The site on this MazG-like protein asks a binder to cover nonpolar side chains while satisfying charges of both signs close by. Leucines and aromatic rings share its largely helical surface with acidic and basic groups, which are costly to shield from water unless they find a partner.

Target sequence: MDINTFNARAQAIRERYHALEIKQNGQPWSVEQDALAFLTDAALVGRLVMDKEESWPTSQTETSLAYKMGETIWWLASIAEAESIDLATAMEDFLRSREEHLGL

The binder was a nanobody (VHH), starting from this sequence: EVQLVESGGGLVQPGRSLTLSCAASGFLSENDLRGWYRQAPGKQRELVAAIILPVIVYADSVKGRFTISRDNAKNSIYLQMNSLRPEDTALYYCAALVDMGIYKRQYWGQGTQVTVSS

A model of the two together, with the target as the first chain:
């Protein structure tokens, strides 16, 4: 799946959740709330890795590391859309910068 | 159903300290985000501090003065507020962001009033 298809699918899903949020709360979540949801899932990715190392076991066994990594990336795509950031360009710019710095 | 109950608000002079407490009941995972928000009259509710292991975040206006902490045994979070200013006057809400599976839900307490005035 290419990044443009990913972003289109991510946006369609986020629009459906905005509809649910309006129904439940009278308005869609702010980008700040999206960012906190991102932090929640990013931290759980870290916790699931730590659980594998037994350094900080969790009782939450229903969620796979792979699934939460996908959900976490989806939140980044959602934040990028809310902030009018082209995620593909952001990723390319970061990689190009590091390849240049590291002589790759 | 998750319930969040704040306590510890009050009237204090500038430069003084307060500790807010929030006890939770109902199902909350240690992996759910907990936090404090505040709302001054005529303003929107704003994030003050949030804690999700291992990450803690603060609003810029409170960094170095406020500290969020969590006691899992008591299912509680705290906000230590030092060097209080009149601008900190607000209704302070405890919050939890809970993963419901296919969506996330934000829970709120009823709020505790903090008033900072001479």

All structures were computed, and every statement about binding is a prediction drawn from a modelled interface, with nothing measured. Residues are numbered sequentially along each chain, without an antibody numbering scheme. Substitutions were always in the binder, and each design was compared with the parent sequence, meaning the best one up to that point.

## Design 1: L33->Y/I52->L

With L33->Y/I52->L, the modelled interaction got weaker, and the parent sequence was kept. Binder L33 in CDR1 had rested against target L36, and binder I52 in CDR2 against target T40 and A43. The variant could not be placed reliably on the target, so there were no new contacts to show which substitution was responsible.

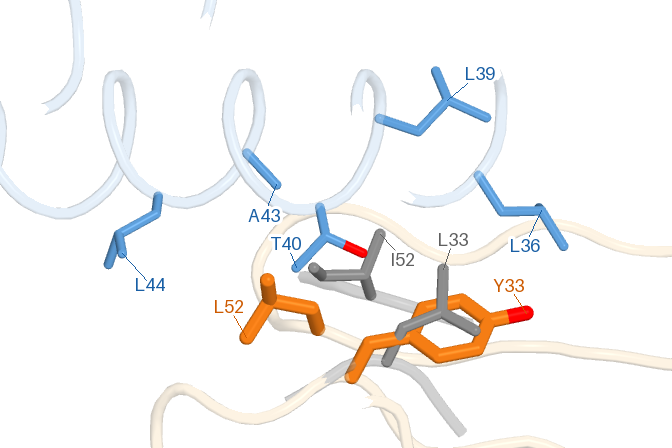
L33->Y/I52->L near target L36, T40 and A43, with old side chains in gray, new ones in orange and target residues in blue. In every panel, a dashed line is a polar contact in that particular model; the text follows the consensus of the predictions, so the two can differ.

## Design 2: I102->W/Q106->L

The CDR3 pair I102->W/Q106->L strengthened the modelled interaction and was carried forward. Binder W102 kept the backbone hydrogen bond to target Y17 and added packing against target Y17 and L20. Binder Q106 had lacked a lasting partner, whereas leucine lay against target W29 and Q33. Both substitutions plausibly helped by covering nonpolar surface, though neither was tested alone.

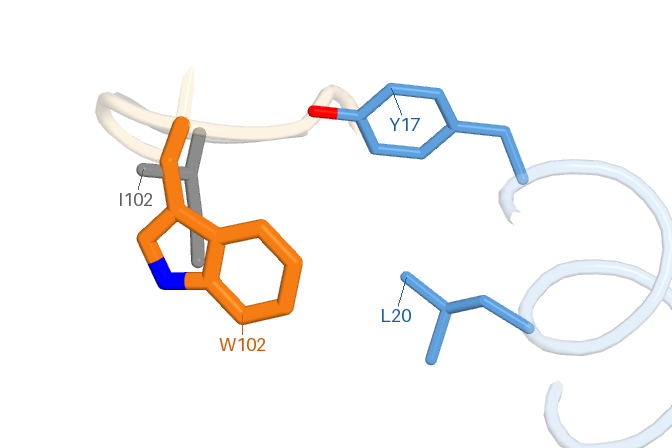
I102->W beside target Y17 and L20.

## Design 3: L97->I

L97->I, in CDR3, gave a stronger modelled interaction and entered the parent sequence. Leucine had touched target W29, L36 and A37, while isoleucine retained only W29. The contacts therefore did not explain the gain. A side chain branched at the beta carbon may have suited the local backbone better.

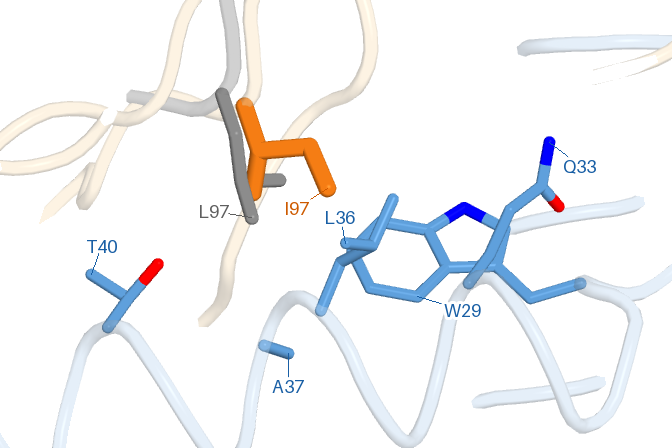
L97->I among target W29, L36 and A37.

## Design 4: E30->Q/N31->H

The modelled interaction was about the same after E30->Q/N31->H in CDR1, and neither was adopted. At binder position 30, neither glutamate nor glutamine held a steady contact. Binder N31 had only grazed target T40 and L44, and histidine settled against target L44 and R47, but the closer contact brought no net benefit.

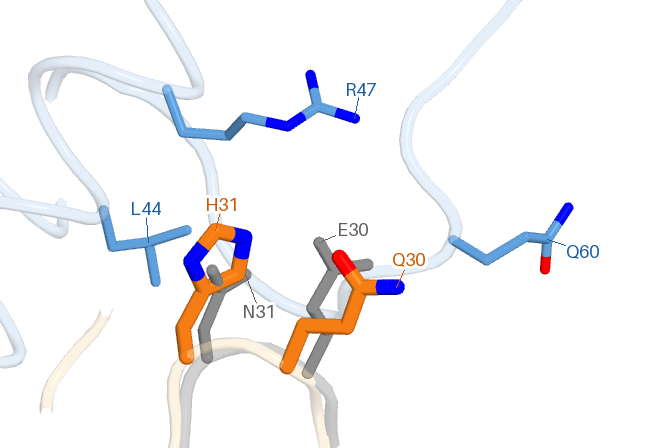
E30->Q/N31->H with target L44, R47 and Q60.

## Design 5: D99->Y

D99->Y in CDR3 made the modelled interaction much weaker and was dropped. Binder D99 had formed a salt bridge with target K68, despite lying near the like charge of target D41. The tyrosine variant yielded no dependable bound arrangement. Loss of the charge pair, the bulk of the ring, or both could have caused this.

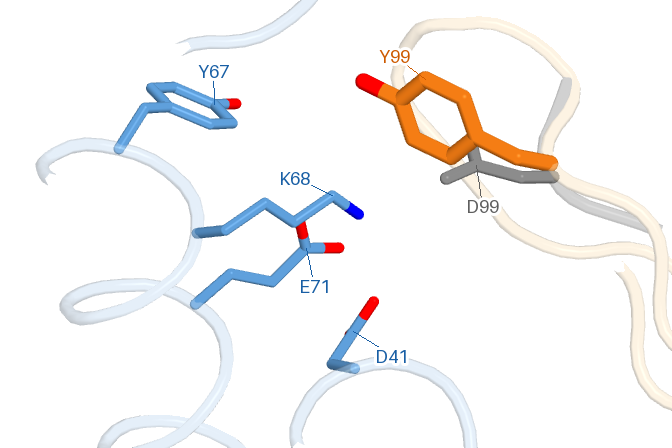
D99->Y near target D41, K68 and E71.

## Design 6: R34->M/I52->V

R34->M/I52->V produced a stronger modelled interaction and became the parent sequence. Binder position 34, in CDR1, had no persistent target contact before or after. Binder I52 had packed against target T40, while the smaller valine only brushed target L39, T40 and A43.

Packing appeared elsewhere, between binder N31, V55 and I97 and target L44, L39 and L36, respectively. The loops may have seated more closely, but the credit could not be divided between the substitutions.

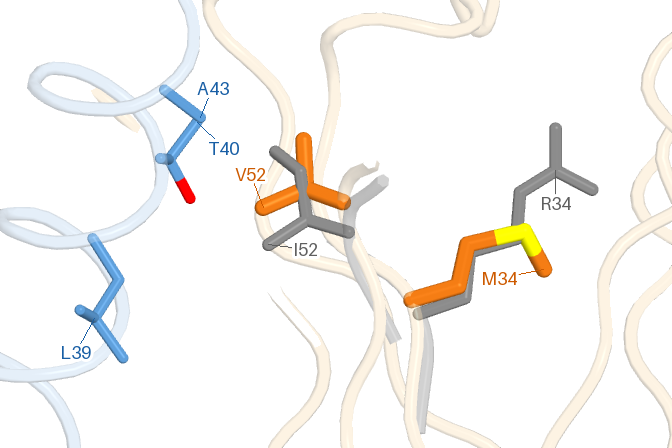
R34->M/I52->V, shown with target L39, T40 and A43.

## Design 7: N31->R

N31->R left the modelled interaction essentially unchanged and was not kept. Binder N31 by then lay against target L44 and hydrogen-bonded to target R47. Arginine exchanged these contacts for packing against target W56, while binder I97 regained target W29. The gains and losses apparently balanced.

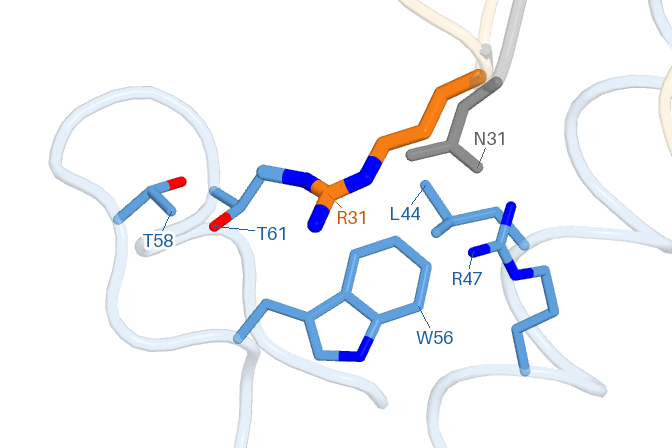
N31->R among target L44, R47 and W56.

## Design 8: L28->V/P54->G

The modelled interaction grew stronger with L28->V/P54->G, and both were retained. Binder position 28 in CDR1 had no steady target contact with either side chain. In CDR2, binder P54 had skimmed target A43, and glycine gave up even that.

The neighbours changed more: binder L53 came to lie against target A43 and L44, and binder V52 against target T40. Meanwhile binder V55 lost its packing with target L39, as did binder L106 with target Q33. Replacing rigid proline with flexible glycine may have let CDR2 refit the helix, although a contribution from L28->V could not be excluded.

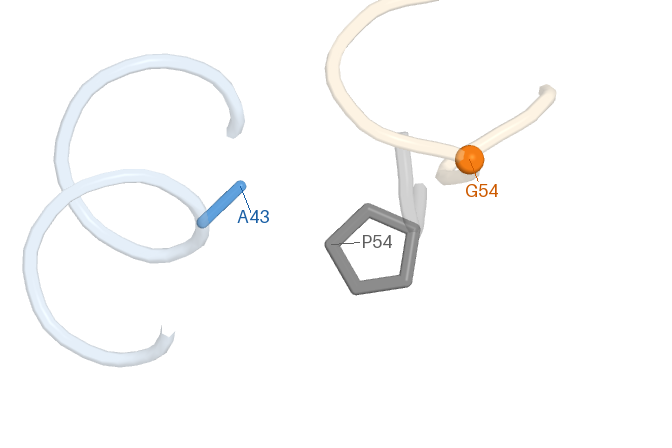
P54->G next to target A43.

## Design 9: Y103->I

Y103->I in CDR3 made no appreciable difference to the modelled interaction, so tyrosine stayed. Both side chains lay against target Y17 and L20, and the variant added a backbone hydrogen bond between binder L106 and target Q24. Nonpolar contact seemed sufficient here, with no evident need for the ring or its hydroxyl.

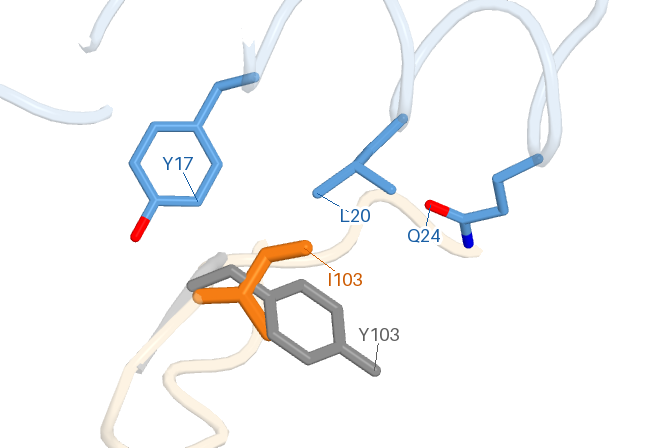
Y103->I with target Y17, L20 and Q24.

## Design 10: V57->Y/D99->Y

A much weaker modelled interaction followed V57->Y/D99->Y, and the parent sequence stood. In CDR2, binder V57 had lightly touched target L36 and L39, whereas tyrosine found no stable partner. Binder Y99 merely grazed target K68, where aspartate had made a salt bridge.

Binder K104 gained target T40 but left target W75. The hydrogen bond from binder N31 to target R47 also went, along with the packing of binder L53 against target L44. Given design 5, D99->Y was the likelier cause, though V57->Y may have added to it.

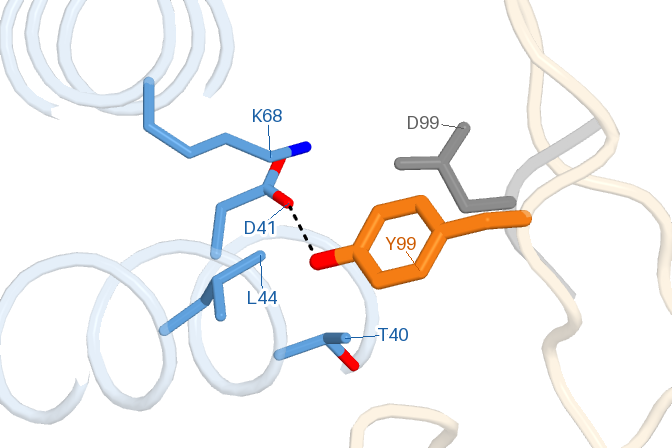
D99->Y alongside target D41, L44 and K68.

## Design 11: E30->Q/A50->I

E30->Q/A50->I weakened the modelled interaction sharply and was discarded. In this parent sequence, binder E30 formed a salt bridge with target R47, which neutral glutamine lost. Binder N31 also lost its hydrogen bond to that arginine.

In CDR2, binder A50 had scarcely reached target L36. Isoleucine pressed against it, as did binder Y37, while binder framework residue L47 came away from target E32 and L36. Either crowding or the lost charge could have been responsible. E30->Q had been tolerated in design 4, but there it had no salt bridge to break.

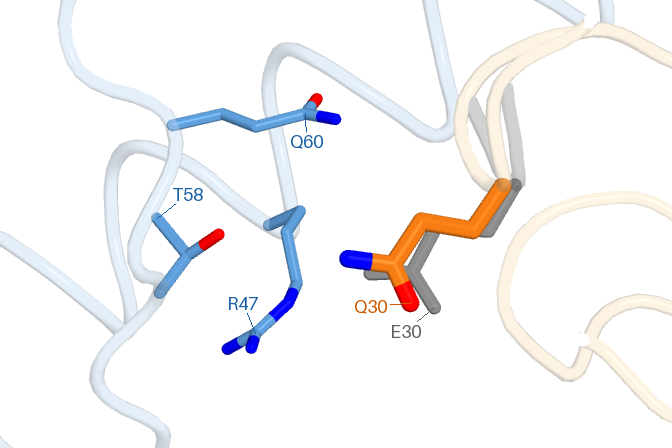
E30->Q near target R47, T58 and Q60.

## Design 12: L33->F/D99->T

With L33->F/D99->T the modelled interaction became far weaker, and neither was kept. Phenylalanine preserved the contact of binder L33 with target L36 and extended to target L39. Threonine lost the salt bridge to target K68 and made no lasting contact in its place. Binder N31 also lost its hydrogen bond to target R47, and binder L53 its packing against target L44. The result fitted a need for the carboxylate at position 99, but the larger ring at 33 might also have shifted the binder.

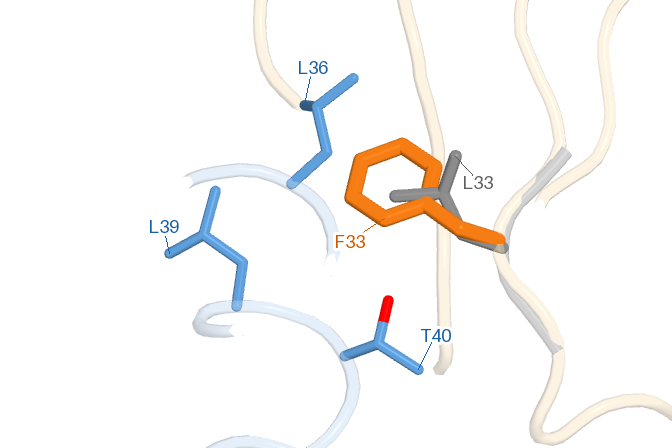
L33->F beside target L36, L39 and T40.

## Design 13: L33->E

On its own, L33->E greatly weakened the modelled interaction, so leucine remained. Binder L33 had made a nonpolar contact with target L36, and the glutamate variant could not be positioned with confidence. Burying a carboxylate against leucine probably cost hydration without providing a compensating partner.

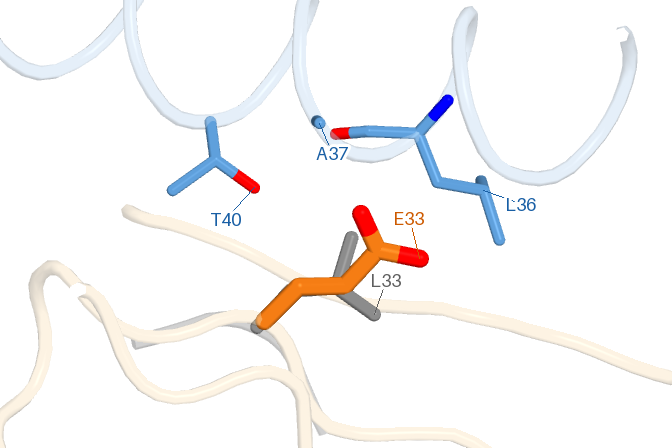
L33->E laid onto the pose of the parent sequence, with target L36, A37 and T40.

## Design 14: I97->P

The modelled interaction was far weaker with I97->P, which was set aside. Binder I97 had sat against target W29 and L36, and no reliable complex emerged for the variant. Since both leucine and isoleucine had been accommodated, proline may have distorted the base of CDR3 by restricting the backbone and removing its amide hydrogen.

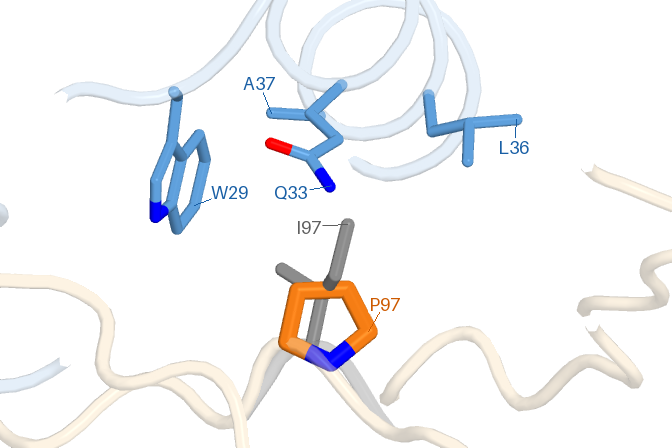
I97->P superimposed on the pose of the parent sequence, near target W29, L36 and A37.

## Design 15: V52->Y/V55->M

V52->Y/V55->M in CDR2 left the modelled interaction much weaker and was not carried forward. Binder V52 had packed against target T40; tyrosine did too, also hydrogen-bonding to its backbone and reaching target A43. Binder V55 had brushed target A43, whereas methionine lay against target L39.

Elsewhere, binder L106 gained target Q33, but binder N31 lost its packing with target L44, and binder L53 with target W56. The larger side chains may have made their own contacts at the expense of the surrounding fit.

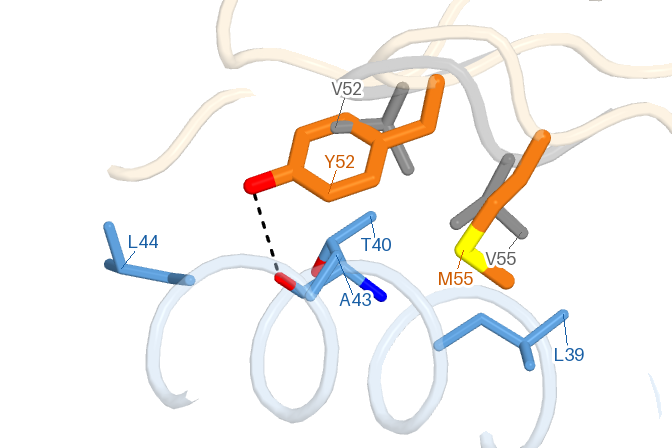
V52->Y/V55->M with target L39, T40, A43 and L44.

## Design 16: G101->Y/R105->L

After G101->Y/R105->L in CDR3, the modelled interaction held roughly level and the parent sequence was retained. Binder position 101 traded a glancing contact with target Y67 for one with target E62. Leucine at 105 lay against target Q24 as arginine had, suggesting that this contact needed no charge. Binder L106 gained a backbone hydrogen bond to target Q24 and packing with target Q33, perhaps offset by binder W102 no longer packing against target Y17.

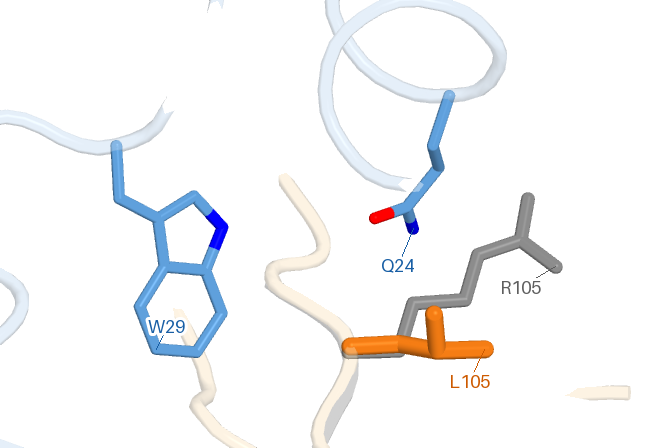
R105->L next to target Q24 and W29.

## Design 17: N31->E

N31->E gave a modelled interaction of about the same strength and was not adopted. Glutamate kept the packing against target L44 and turned the hydrogen bond with target R47 into a salt bridge. Binder D99 also no longer lay close to target D41. Neither brought a net gain, possibly because binder E30 already paired with that arginine in the parent sequence.

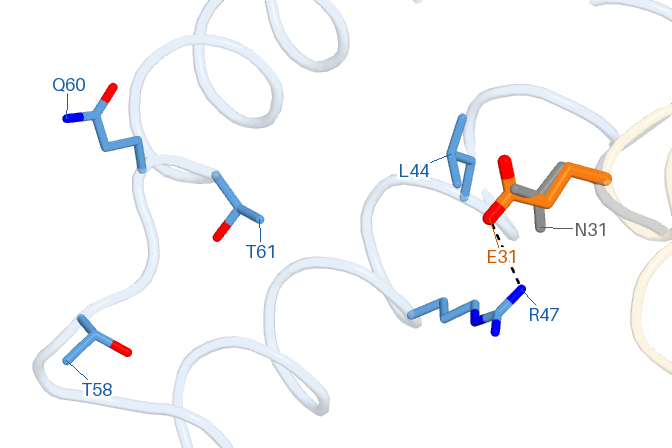
N31->E near target L44, R47 and T58.

## Design 18: L106->F

The modelled interaction scarcely moved with L106->F, and leucine was kept. Phenylalanine maintained the contact with target W29 and added target Q33. Binder I97 lost its own contact with target W29, while binder D99 was no longer near the like charges of target D41 and E71. The ring seemed to redistribute packing without improving it.

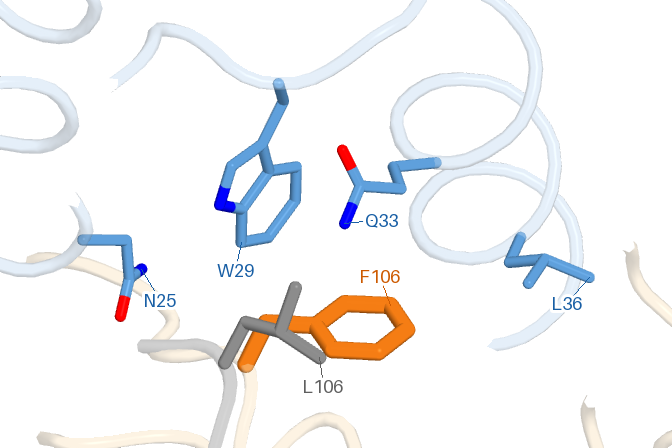
L106->F among target W29, Q33 and L36.

## The best design and what the predictions favored

Design 8 was the best overall, with a confidently predicted interface and a far stronger modelled interaction than the starting sequence. It carried L28->V/R34->M/I52->V/P54->G/L97->I/I102->W/Q106->L.

Its sequence: EVQLVESGGGLVQPGRSLTLSCAASGFVSENDLMGWYRQAPGKQRELVAAIVLGVIVYADSVKGRFTISRDNAKNSIYLQMNSLRPEDTALYYCAAIVDMGWYKRLYWGQGTQVTVSS

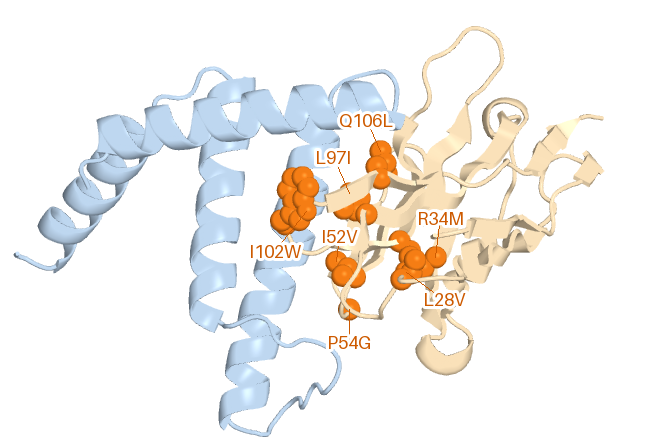
The whole complex, with the target in pale blue, the binder in pale orange and side chains that differ from the start as orange spheres.

The predictions favored nonpolar cover for the target's exposed leucines and rings. Binder L33, L47 and I97 gathered around target L36, with binder I97 and L106 against target W29. Binder W102 and Y103 covered target Y17 and L20. Isoleucine was preferred to leucine at 97, while the aliphatic and aromatic residues tried at 103 and 106 served about equally. In CDR2, the favored designs had compact V52 and G54 flanking L53, which reached target A43, L44, R47 and W56, although neither substitution was tested alone.

They also favored matched charges. Binder D99 paired with target K68 despite nearby acids, and every design that replaced it was predicted to bind far more weakly. Binder K104, never varied, paired with target D41 and E71 and lay against target W29, A37 and W75. Binder E30 and N31 engaged target R47, with position 31 tolerating either charge.

The clearest things to avoid were a negative charge at binder position 33, proline at 97 and loss of the aspartate at 99. Added bulk at 33, 50, 52 and 55 was also suspect, though seen only in paired substitutions. The predictions favored preserving the fit of neighbouring residues over adding contacts at any single position.